# Fitting an antibody to an arginine-rich helix

Arginine poses a double problem for a binder: its charged tip needs polar partners, while its flat face and long stem favor close packing. This site, on a nuclear transport factor 2 family protein from Actinomycetes, presented several arginines along a helical surface, flanked by hydrophobic and other charged residues.

Target: MADAYDVTHARVNRASVLAVFRAAYEAGDLAGLVRLLHPDAVYVTDGGGKVSAARKLIHGGERIAAVMVRTGRQWHPDRIDFAEVGGELALMFYREGRVYSVDTVQITDGLITAYRRVINPDKLVRV

Starting antibody Fv: VH: EVQLQQSGAELVRAGSSVKMSCKASGYTFTSYFMNWVKQRPGQGLEWIGYIEPADGYTKYNEKFKGKTTLTVDKSSSTAYMQLRSLTSEDSAVYFCAREEYDDYSTTLDYWGQGTTLTVSS VL: DIQMTQTTSSLSASLGDRVTISCRASQDLLGFLNWYQQKPDGTVSLLIYYASNLHSGVPSRFSGSGSGTDYSLTISNLEQEDIATYFCQQVLIDPWTFGGGTKLEIK

The two are predicted to dock like this:
Amino acid sequence: MADAYDVTHARVNRASVLAVFRAAYEAGDLAGLVRLLHPDAVYVTDGGGKVSAARKLIHGGERIAAVMVRTGRQWHPDRIDFAEVGGELALMFYREGRVYSVDTVQITDGLITAYRRVINPDKLVRV
Amino acid sequence: EVQLQQSGAELVRAGSSVKMSCKASGYTFTSYFMNWVKQRPGQGLEWIGYIEPADGYTKYNEKFKGKTTLTVDKSSSTAYMQLRSLTSEDSAVYFCAREEYDDYSTTLDYWGQGTTLTVSS
Amino acid sequence: DIQMTQTTSSLSASLGDRVTISCRASQDLLGFLNWYQQKPDGTVSLLIYYASNLHSGVPSRFSGSGSGTDYSLTISNLEQEDIATYFCQQVLIDPWTFGGGTKLEIK
Repeated sequence: MADAYDVTHARVNRASVLAVFRAAYEAGDLAGLVRLLHPDAVYVTDGGGKVSAARKLIHGGERIAAVMVRTGRQWHPDRIDFAEVGGELALMFYREGRVYSVDTVQITDGLITAYRRVINPDKLVRV
Repeated sequence: EVQLQQSGAELVRAGSSVKMSCKASGYTFTSYFMNWVKQRPGQGLEWIGYIEPADGYTKYNEKFKGKTTLTVDKSSSTAYMQLRSLTSEDSAVYFCAREEYDDYSTTLDYWGQGTTLTVSS
Repeated sequence: DIQMTQTTSSLSASLGDRVTISCRASQDLLGFLNWYQQKPDGTVSLLIYYASNLHSGVPSRFSGSGSGTDYSLTISNLEQEDIATYFCQQVLIDPWTFGGGTKLEIK
């Protein structure tokens, strides 16, 4: 009872938004993702200077949600952890024990307003 | 030049299995997902699923899960599709198609010529 | 699953005509729709991606339009080599699905 109800009764704040986001993202739940994104939200990706992924801005919560379903399909993470990076809320995306992406999230009034993804291929190759 | 060369036509008996191939050339095989698509004569196209050549990860349309197994041989840049427990409903042309992916768009940008499978009783 | 409908299964037109092929989705695709051409010999080629972008090497007489649930492929100035079957495809969510196809014939 605690896990499901704790997520449901979690404070309406950034942690609860990220927990719901992770569930929707892992499920490829387009509608669920749309509900968590501000209509005017912005999305950007950055390859950290070492990945061919171009920096692009996408505007609009619905379009961003569709992109997120597609990134989940492409990268199929097996674990998503929450963290703080530089004082911002972050998601750590794992594949086979390696972090391949760090996404930072800005949340205002229970909705995601900015989402920045940094794909780091160097962390997919362990030393 | 990107090319996807598929294996030749197959005539097989119902109840058996068949494995067809798709040999890729002209690009880095492990950098693109490979998709498979079914087309019965005079009908539309059905997406079967894909395989990620780099690590063998697969995802199937639920309709084909249990019927289909996708594999790759990275050393020969070849993708394979095995169909099992064949019935007449499996008689079709099967395509492999390369997935061009961008966070903002996704396509099947190059297709093989198709492999015709005929299942006899 | 998202259903894709091409109501017109077969269409005849004359050389030089402007032809429009329609595709309807059972839900909003947010522009995540592609068009493919299948020649009579079975060869399949990408024409249009993300509703309206022309794939490299495709003649400019092809164009795509639409939004939401309704999309169209237009061929201006129809040529003999455009005899083919045209399929729309949604790429918004798995499983990817195709329209039933529209067979274009001359005359």

All structures and binding outcomes here came from computation, not experiment. Numbering runs sequentially along each chain.

In the starting model, CDR-H3 engaged target Arg70, both antibody chains surrounded target Arg73, and CDR-H2 reached target His76 and Arg95.

## Mutant 1

With heavy-chain E52N included, the binder was predicted to track the running best, still the starting design, closely. In CDR-H2, Glu52 had hydrogen-bonded to target His76 and formed a salt bridge with target Arg95. Asparagine kept only the hydrogen bond, and light-chain Asp94 lost its packing against target Arg73. The bridge seemed dispensable, but the change was not kept.

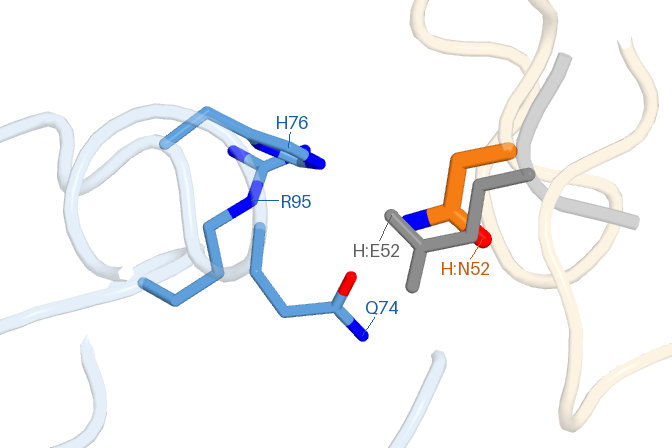
Heavy-chain E52N, with the old side chain gray, the new one orange, and target Gln74, His76 and Arg95 blue. The close-ups each come from a single predicted structure, whose polar contacts are dashed; the text counts only contacts that most of the models share.

## Mutant 2

Relative to the running best, heavy-chain Y50H and Y104L with light-chain L30M made the predicted interaction far weaker. Heavy-chain Tyr50 had lain against target Arg73 and Tyr104 against target Lys56 and Ile58, each also hydrogen-bonding to the target backbone. Light-chain Leu30 had touched target Glu62. Losing the tyrosines plausibly mattered, but the rejected mutant could not be placed reliably.

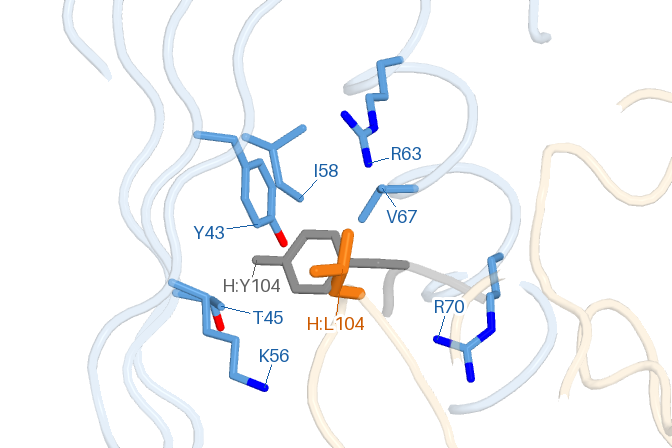
Heavy-chain Y104L near target Lys56, Ile58 and Val67.

## Mutant 3

Carrying heavy-chain Y101E, the binder was expected to bind much less readily. In CDR-H3, Tyr101 had rested against target Arg70 and Gln74, whereas glutamate gave no dependable complex. Even beside an arginine, negative charge apparently could not replace a broad ring, and the tyrosine stayed.

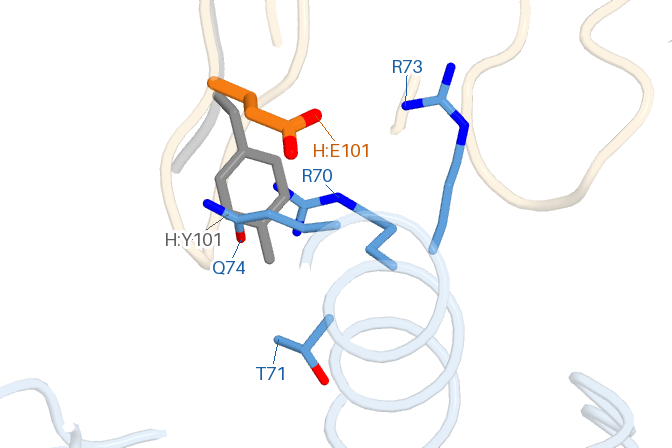
Heavy-chain Y101E with target Arg70 and Gln74.

## Mutant 4

With heavy-chain Y50F and light-chain W96Q included, the binder was predicted to outbind the running best. Both positions faced target Arg73. Phenylalanine preserved the CDR-H2 ring contact but gave up the hydrogen bond to that arginine's backbone, while glutamine in CDR-L3 only grazed the residue that tryptophan had pressed against. These reduced contacts did not explain the gain, and neither change was tested alone. Both were carried forward.

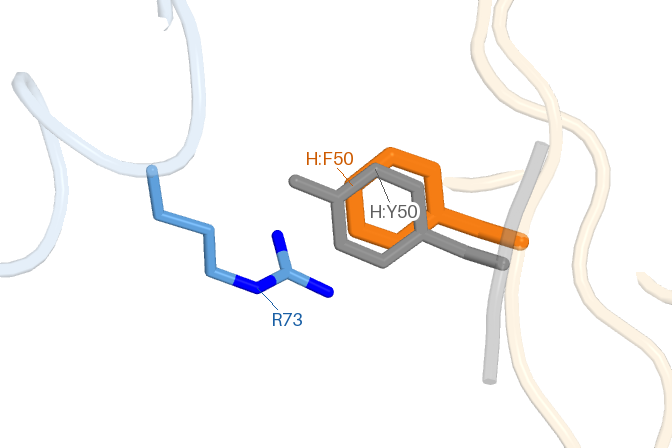
Heavy-chain Y50F beside target Arg73.

## Mutant 5

Against the new running best, heavy-chain Y101K, D103L and Y104R weakened the modelled interaction. Lys101 only brushed target Gln74 and Trp75, and Arg104 found nothing steady to replace the tyrosine's contacts with target Lys56 and Ile58. Leu103 met target Thr71, but the binder shifted, and backbone hydrogen bonds from heavy-chain positions 102, 103 and 105 to target Arg70 disappeared. A more positive CDR-H3 probably suited this basic surface poorly. The changes were dropped.

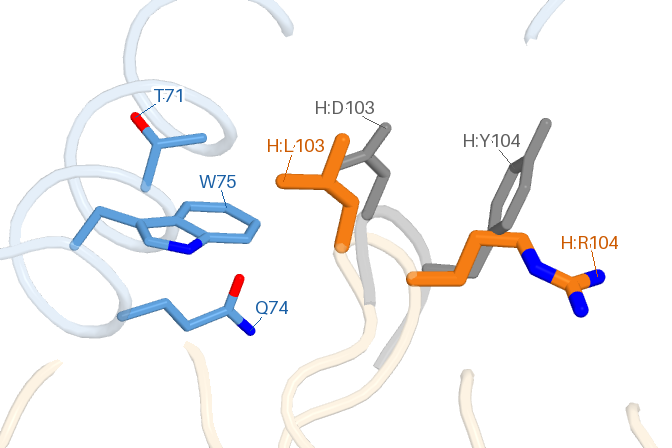
Heavy-chain D103L and Y104R with target Thr71, Gln74 and Trp75, the old binder overlaid on the new pose.

## Mutant 6

Given heavy-chain E52V and Y57W plus light-chain L92P, the binder was predicted to bind far less readily. Valine could not reproduce Glu52's polar bonds to target His76 and Arg95, tryptophan enlarged the ring that had touched His76, and proline constrained CDR-L3 where leucine had met target Ala66. No trustworthy arrangement emerged to distinguish these possible causes, and none of the changes was kept.

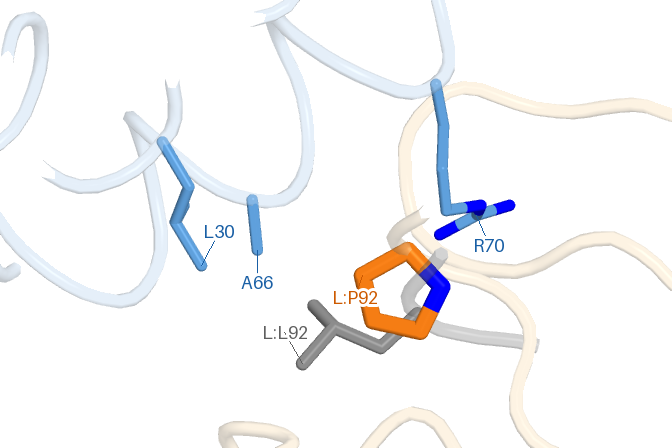
Light-chain L92P near target Leu30, Ala66 and Arg70.

## Mutant 7

With light-chain L92W alone, the binder was expected to underperform the running best. Leucine had sat against target Ala66; tryptophan instead reached target Val69, Arg70 and Arg73, with a backbone hydrogen bond to the last. The binder shifted, gaining CDR-H3 contacts with target Arg55 and Trp75. However, heavy-chain Phe33 and Phe50 lost their packing against target Gln74 and Arg73, and heavy-chain Glu52 lost its hydrogen bond to target His76. The bulky ring apparently gained contacts by displacing others, so leucine stayed.

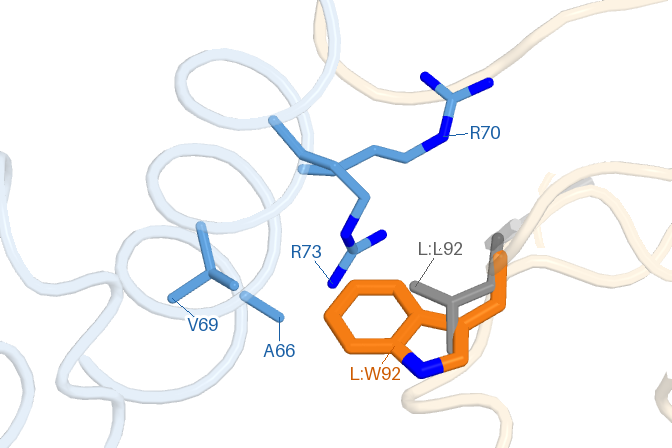
Light-chain L92W with target Val69, Arg70 and Arg73, the old binder overlaid on the new pose.

## Mutant 8

Relative to the running best, heavy-chain E99F and T106V made the computed interaction much weaker. In CDR-H3, Glu99 had formed a salt bridge with target Arg73, and Thr106 a hydrogen bond with target Arg70. Neither nonpolar side chain could do the same. Removing the acid was a plausible cause, but the discarded mutant gave no reliable structure to check.

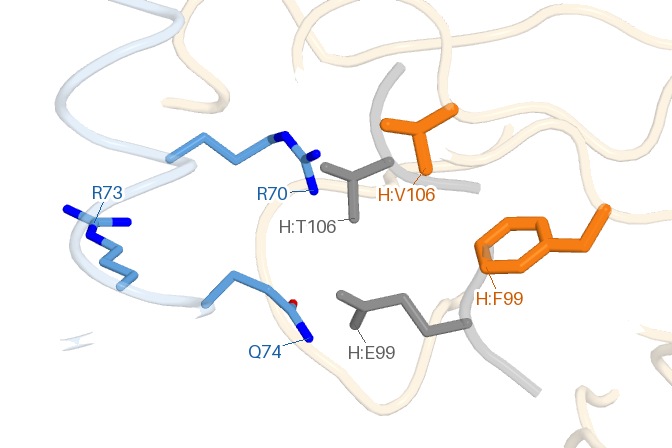
Heavy-chain E99F and T106V near target Arg70 and Arg73.

## Mutant 9

Carrying heavy-chain E99D and light-chain V91P, the binder was predicted to bind much less readily. Aspartate kept the charge but may have been too short to reach target Arg73. Val91 had only skimmed target Arg70, yet proline could have distorted CDR-L3. The binding geometry was too uncertain to support either reading, and both changes were dropped.

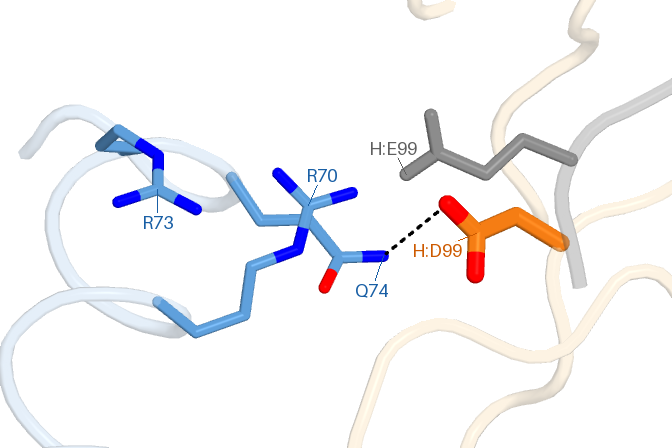
Heavy-chain E99D with target Arg70, Arg73 and Gln74.

## Mutant 10

With heavy-chain F50D and T106W included, the binder was expected to fall far below the running best. Aspartate removed the ring lying against target Arg73, while tryptophan put considerable bulk where threonine had hydrogen-bonded to target Arg70. Lost packing or crowding could have been responsible, but no credible complex was obtained. Neither change was kept.

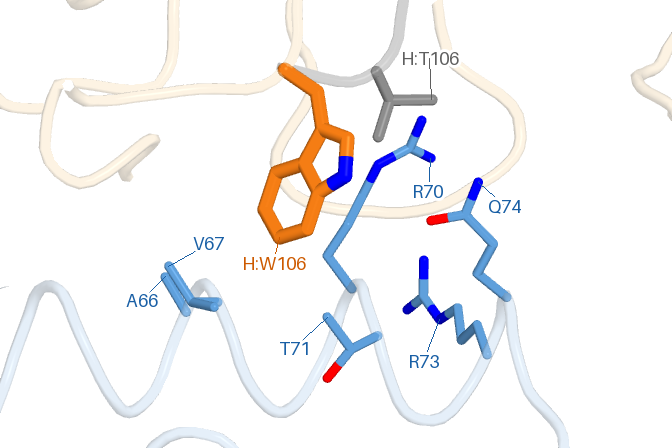
Heavy-chain T106W among target Arg70, Thr71 and Arg73.

## Mutant 11

Compared with the running best, light-chain F32Y strengthened the predicted interaction. Either ring at this CDR-L1 position lay against target Ala66 and Arg70. The added hydroxyl may have suited the polar surroundings, although no new hydrogen bond appeared to explain the gain. Tyr32 was carried forward.

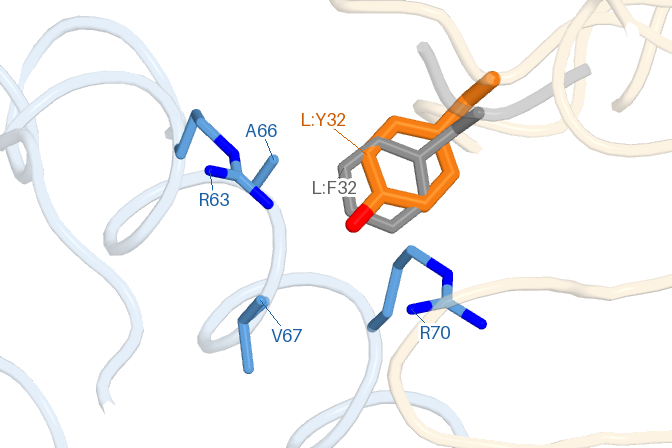
Light-chain F32Y beside target Ala66 and Arg70.

## Mutant 12

Given heavy-chain E52D with light-chain Y32F and I93R, the binder was expected to bind less readily. Asp52 retained the bonds to target His76 and Arg95, while Y32F undid the preceding gain. In CDR-L3, Ile93 had made hydrophobic contact with target Leu30, whereas arginine scarcely reached target Val69. The reversion and lost packing probably outweighed new bonds from heavy-chain Asp55 to target Arg95 and from the light-chain Leu30 backbone to target Arg63. The running best stood.

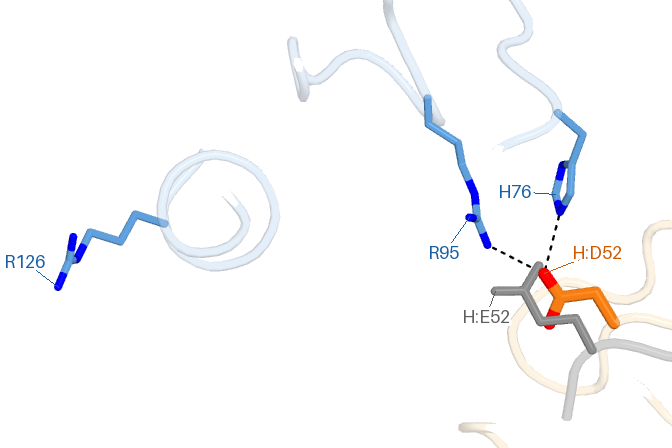
Heavy-chain E52D with target His76 and Arg95.

## Mutant 13

With heavy-chain F50S and light-chain L92F included, the binder was predicted to underperform the running best by a wide margin. Ser50 lost the ring contact with target Arg73 and found no stable substitute. Phe92 left target Leu30 and Ala66 for Val69, Arg70 and Arg73, and the binder sat differently. This echoed L92W, suggesting that a ring here could redirect binding, though serine may have contributed. Both changes were discarded.

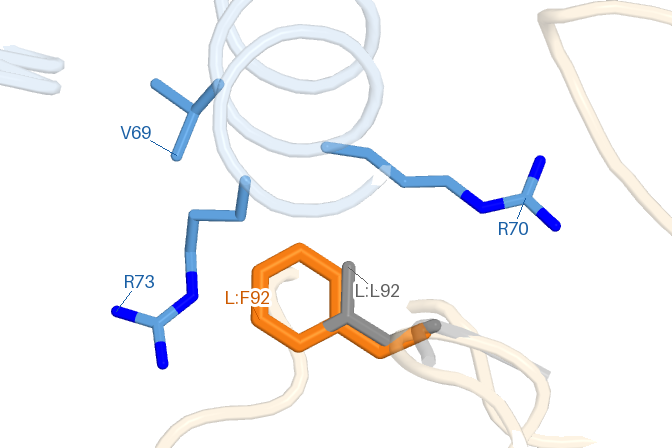
Light-chain L92F with target Val69, Arg70 and Arg73, the old binder overlaid on the new pose.

## Mutant 14

Relative to the running best, heavy-chain S105E and T106I with light-chain V91T made the modelled interaction stronger. Ser105's backbone and Thr106 had hydrogen-bonded to target Arg70. Now Glu105 hardly met it, and Ile106 leaned against target Arg73. Light-chain Thr91 bonded to Arg70 through both backbone and side chain, where valine had made only glancing contact.

Heavy-chain Tyr104 gained a backbone hydrogen bond to target Arg70 and packing against target Val67, and heavy-chain Asp55 gained a salt bridge with target Arg95. Heavy-chain Asp102 and Asp103 lost their backbone bonds to Arg70, and light-chain Tyr32 left target Ala66. Giving Arg70 new polar partners may have freed position 106 for hydrophobic packing, but no change was isolated. All three were carried forward.

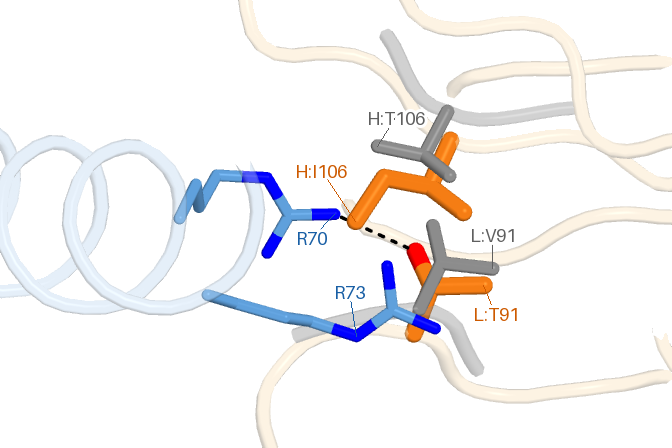
Heavy-chain T106I and light-chain V91T with target Arg70 and Arg73.

## Mutant 15

Carrying light-chain L92Y, the binder was predicted to bind less readily. Tyrosine kept leucine's contact with target Leu30 and its backbone hydrogen bond to target Arg70, and also reached target Ala66. The contacts did not explain the decline, though it agreed with the other aromatic changes here. Leucine was retained.

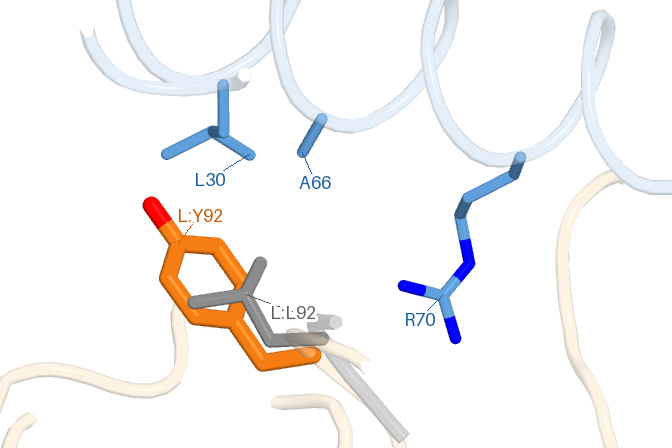
Light-chain L92Y near target Leu30, Ala66 and Arg70.

## The resulting design

Mutant 14 was the overall best, predicted to bind far better than the start. It carried heavy-chain Y50F, S105E and T106I with light-chain F32Y, V91T and W96Q.

Final Fv: VH: EVQLQQSGAELVRAGSSVKMSCKASGYTFTSYFMNWVKQRPGQGLEWIGFIEPADGYTKYNEKFKGKTTLTVDKSSSTAYMQLRSLTSEDSAVYFCAREEYDDYEITLDYWGQGTTLTVSS VL: DIQMTQTTSSLSASLGDRVTISCRASQDLLGYLNWYQQKPDGTVSLLIYYASNLHSGVPSRFSGSGSGTDYSLTISNLEQEDIATYFCQQTLIDPQTFGGGTKLEIK

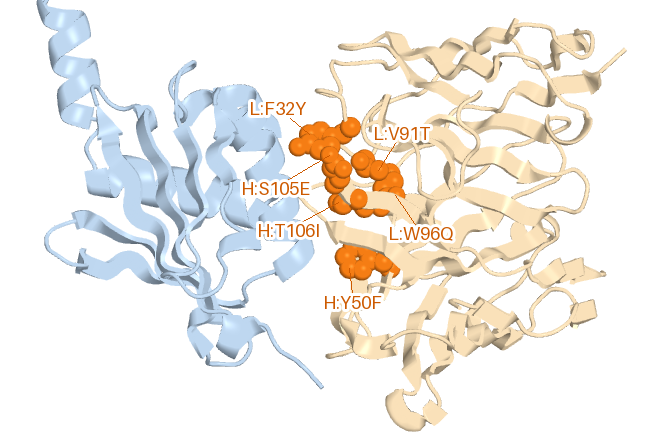
The final complex, with the target pale blue, the binder pale orange, and side chains that differ from the start as orange spheres.

## What this target wants

The predictions favored surrounding target Arg70 and Arg73 with both packing surfaces and polar partners. For Arg70, that meant tyrosines at heavy-chain 101 and light-chain 32, each supported by a single-change mutant, plus hydrogen bonds from light-chain Thr91 and nearby backbone. For Arg73, it meant nonpolar heavy-chain Phe50 and Ile106 alongside acidic heavy-chain Glu99 and light-chain Asp94, an assignment resting on contacts and combined changes.

Around that core, the best model placed heavy-chain Tyr104 across target Lys56, Ile58 and Val67, and aliphatic light-chain Leu92 and Ile93 against target Leu30. At heavy-chain 52, a neutral hydrogen-bond partner for target His76 served about as well as an acid.

The predictions disfavored aromatic rings at light-chain 92 and charged replacements for the CDR-H3 tyrosines. Less certainly, because other changes accompanied them, they also disfavored prolines at light-chain 91 or 92, replacing heavy-chain Glu99, and small polar residues at heavy-chain 50.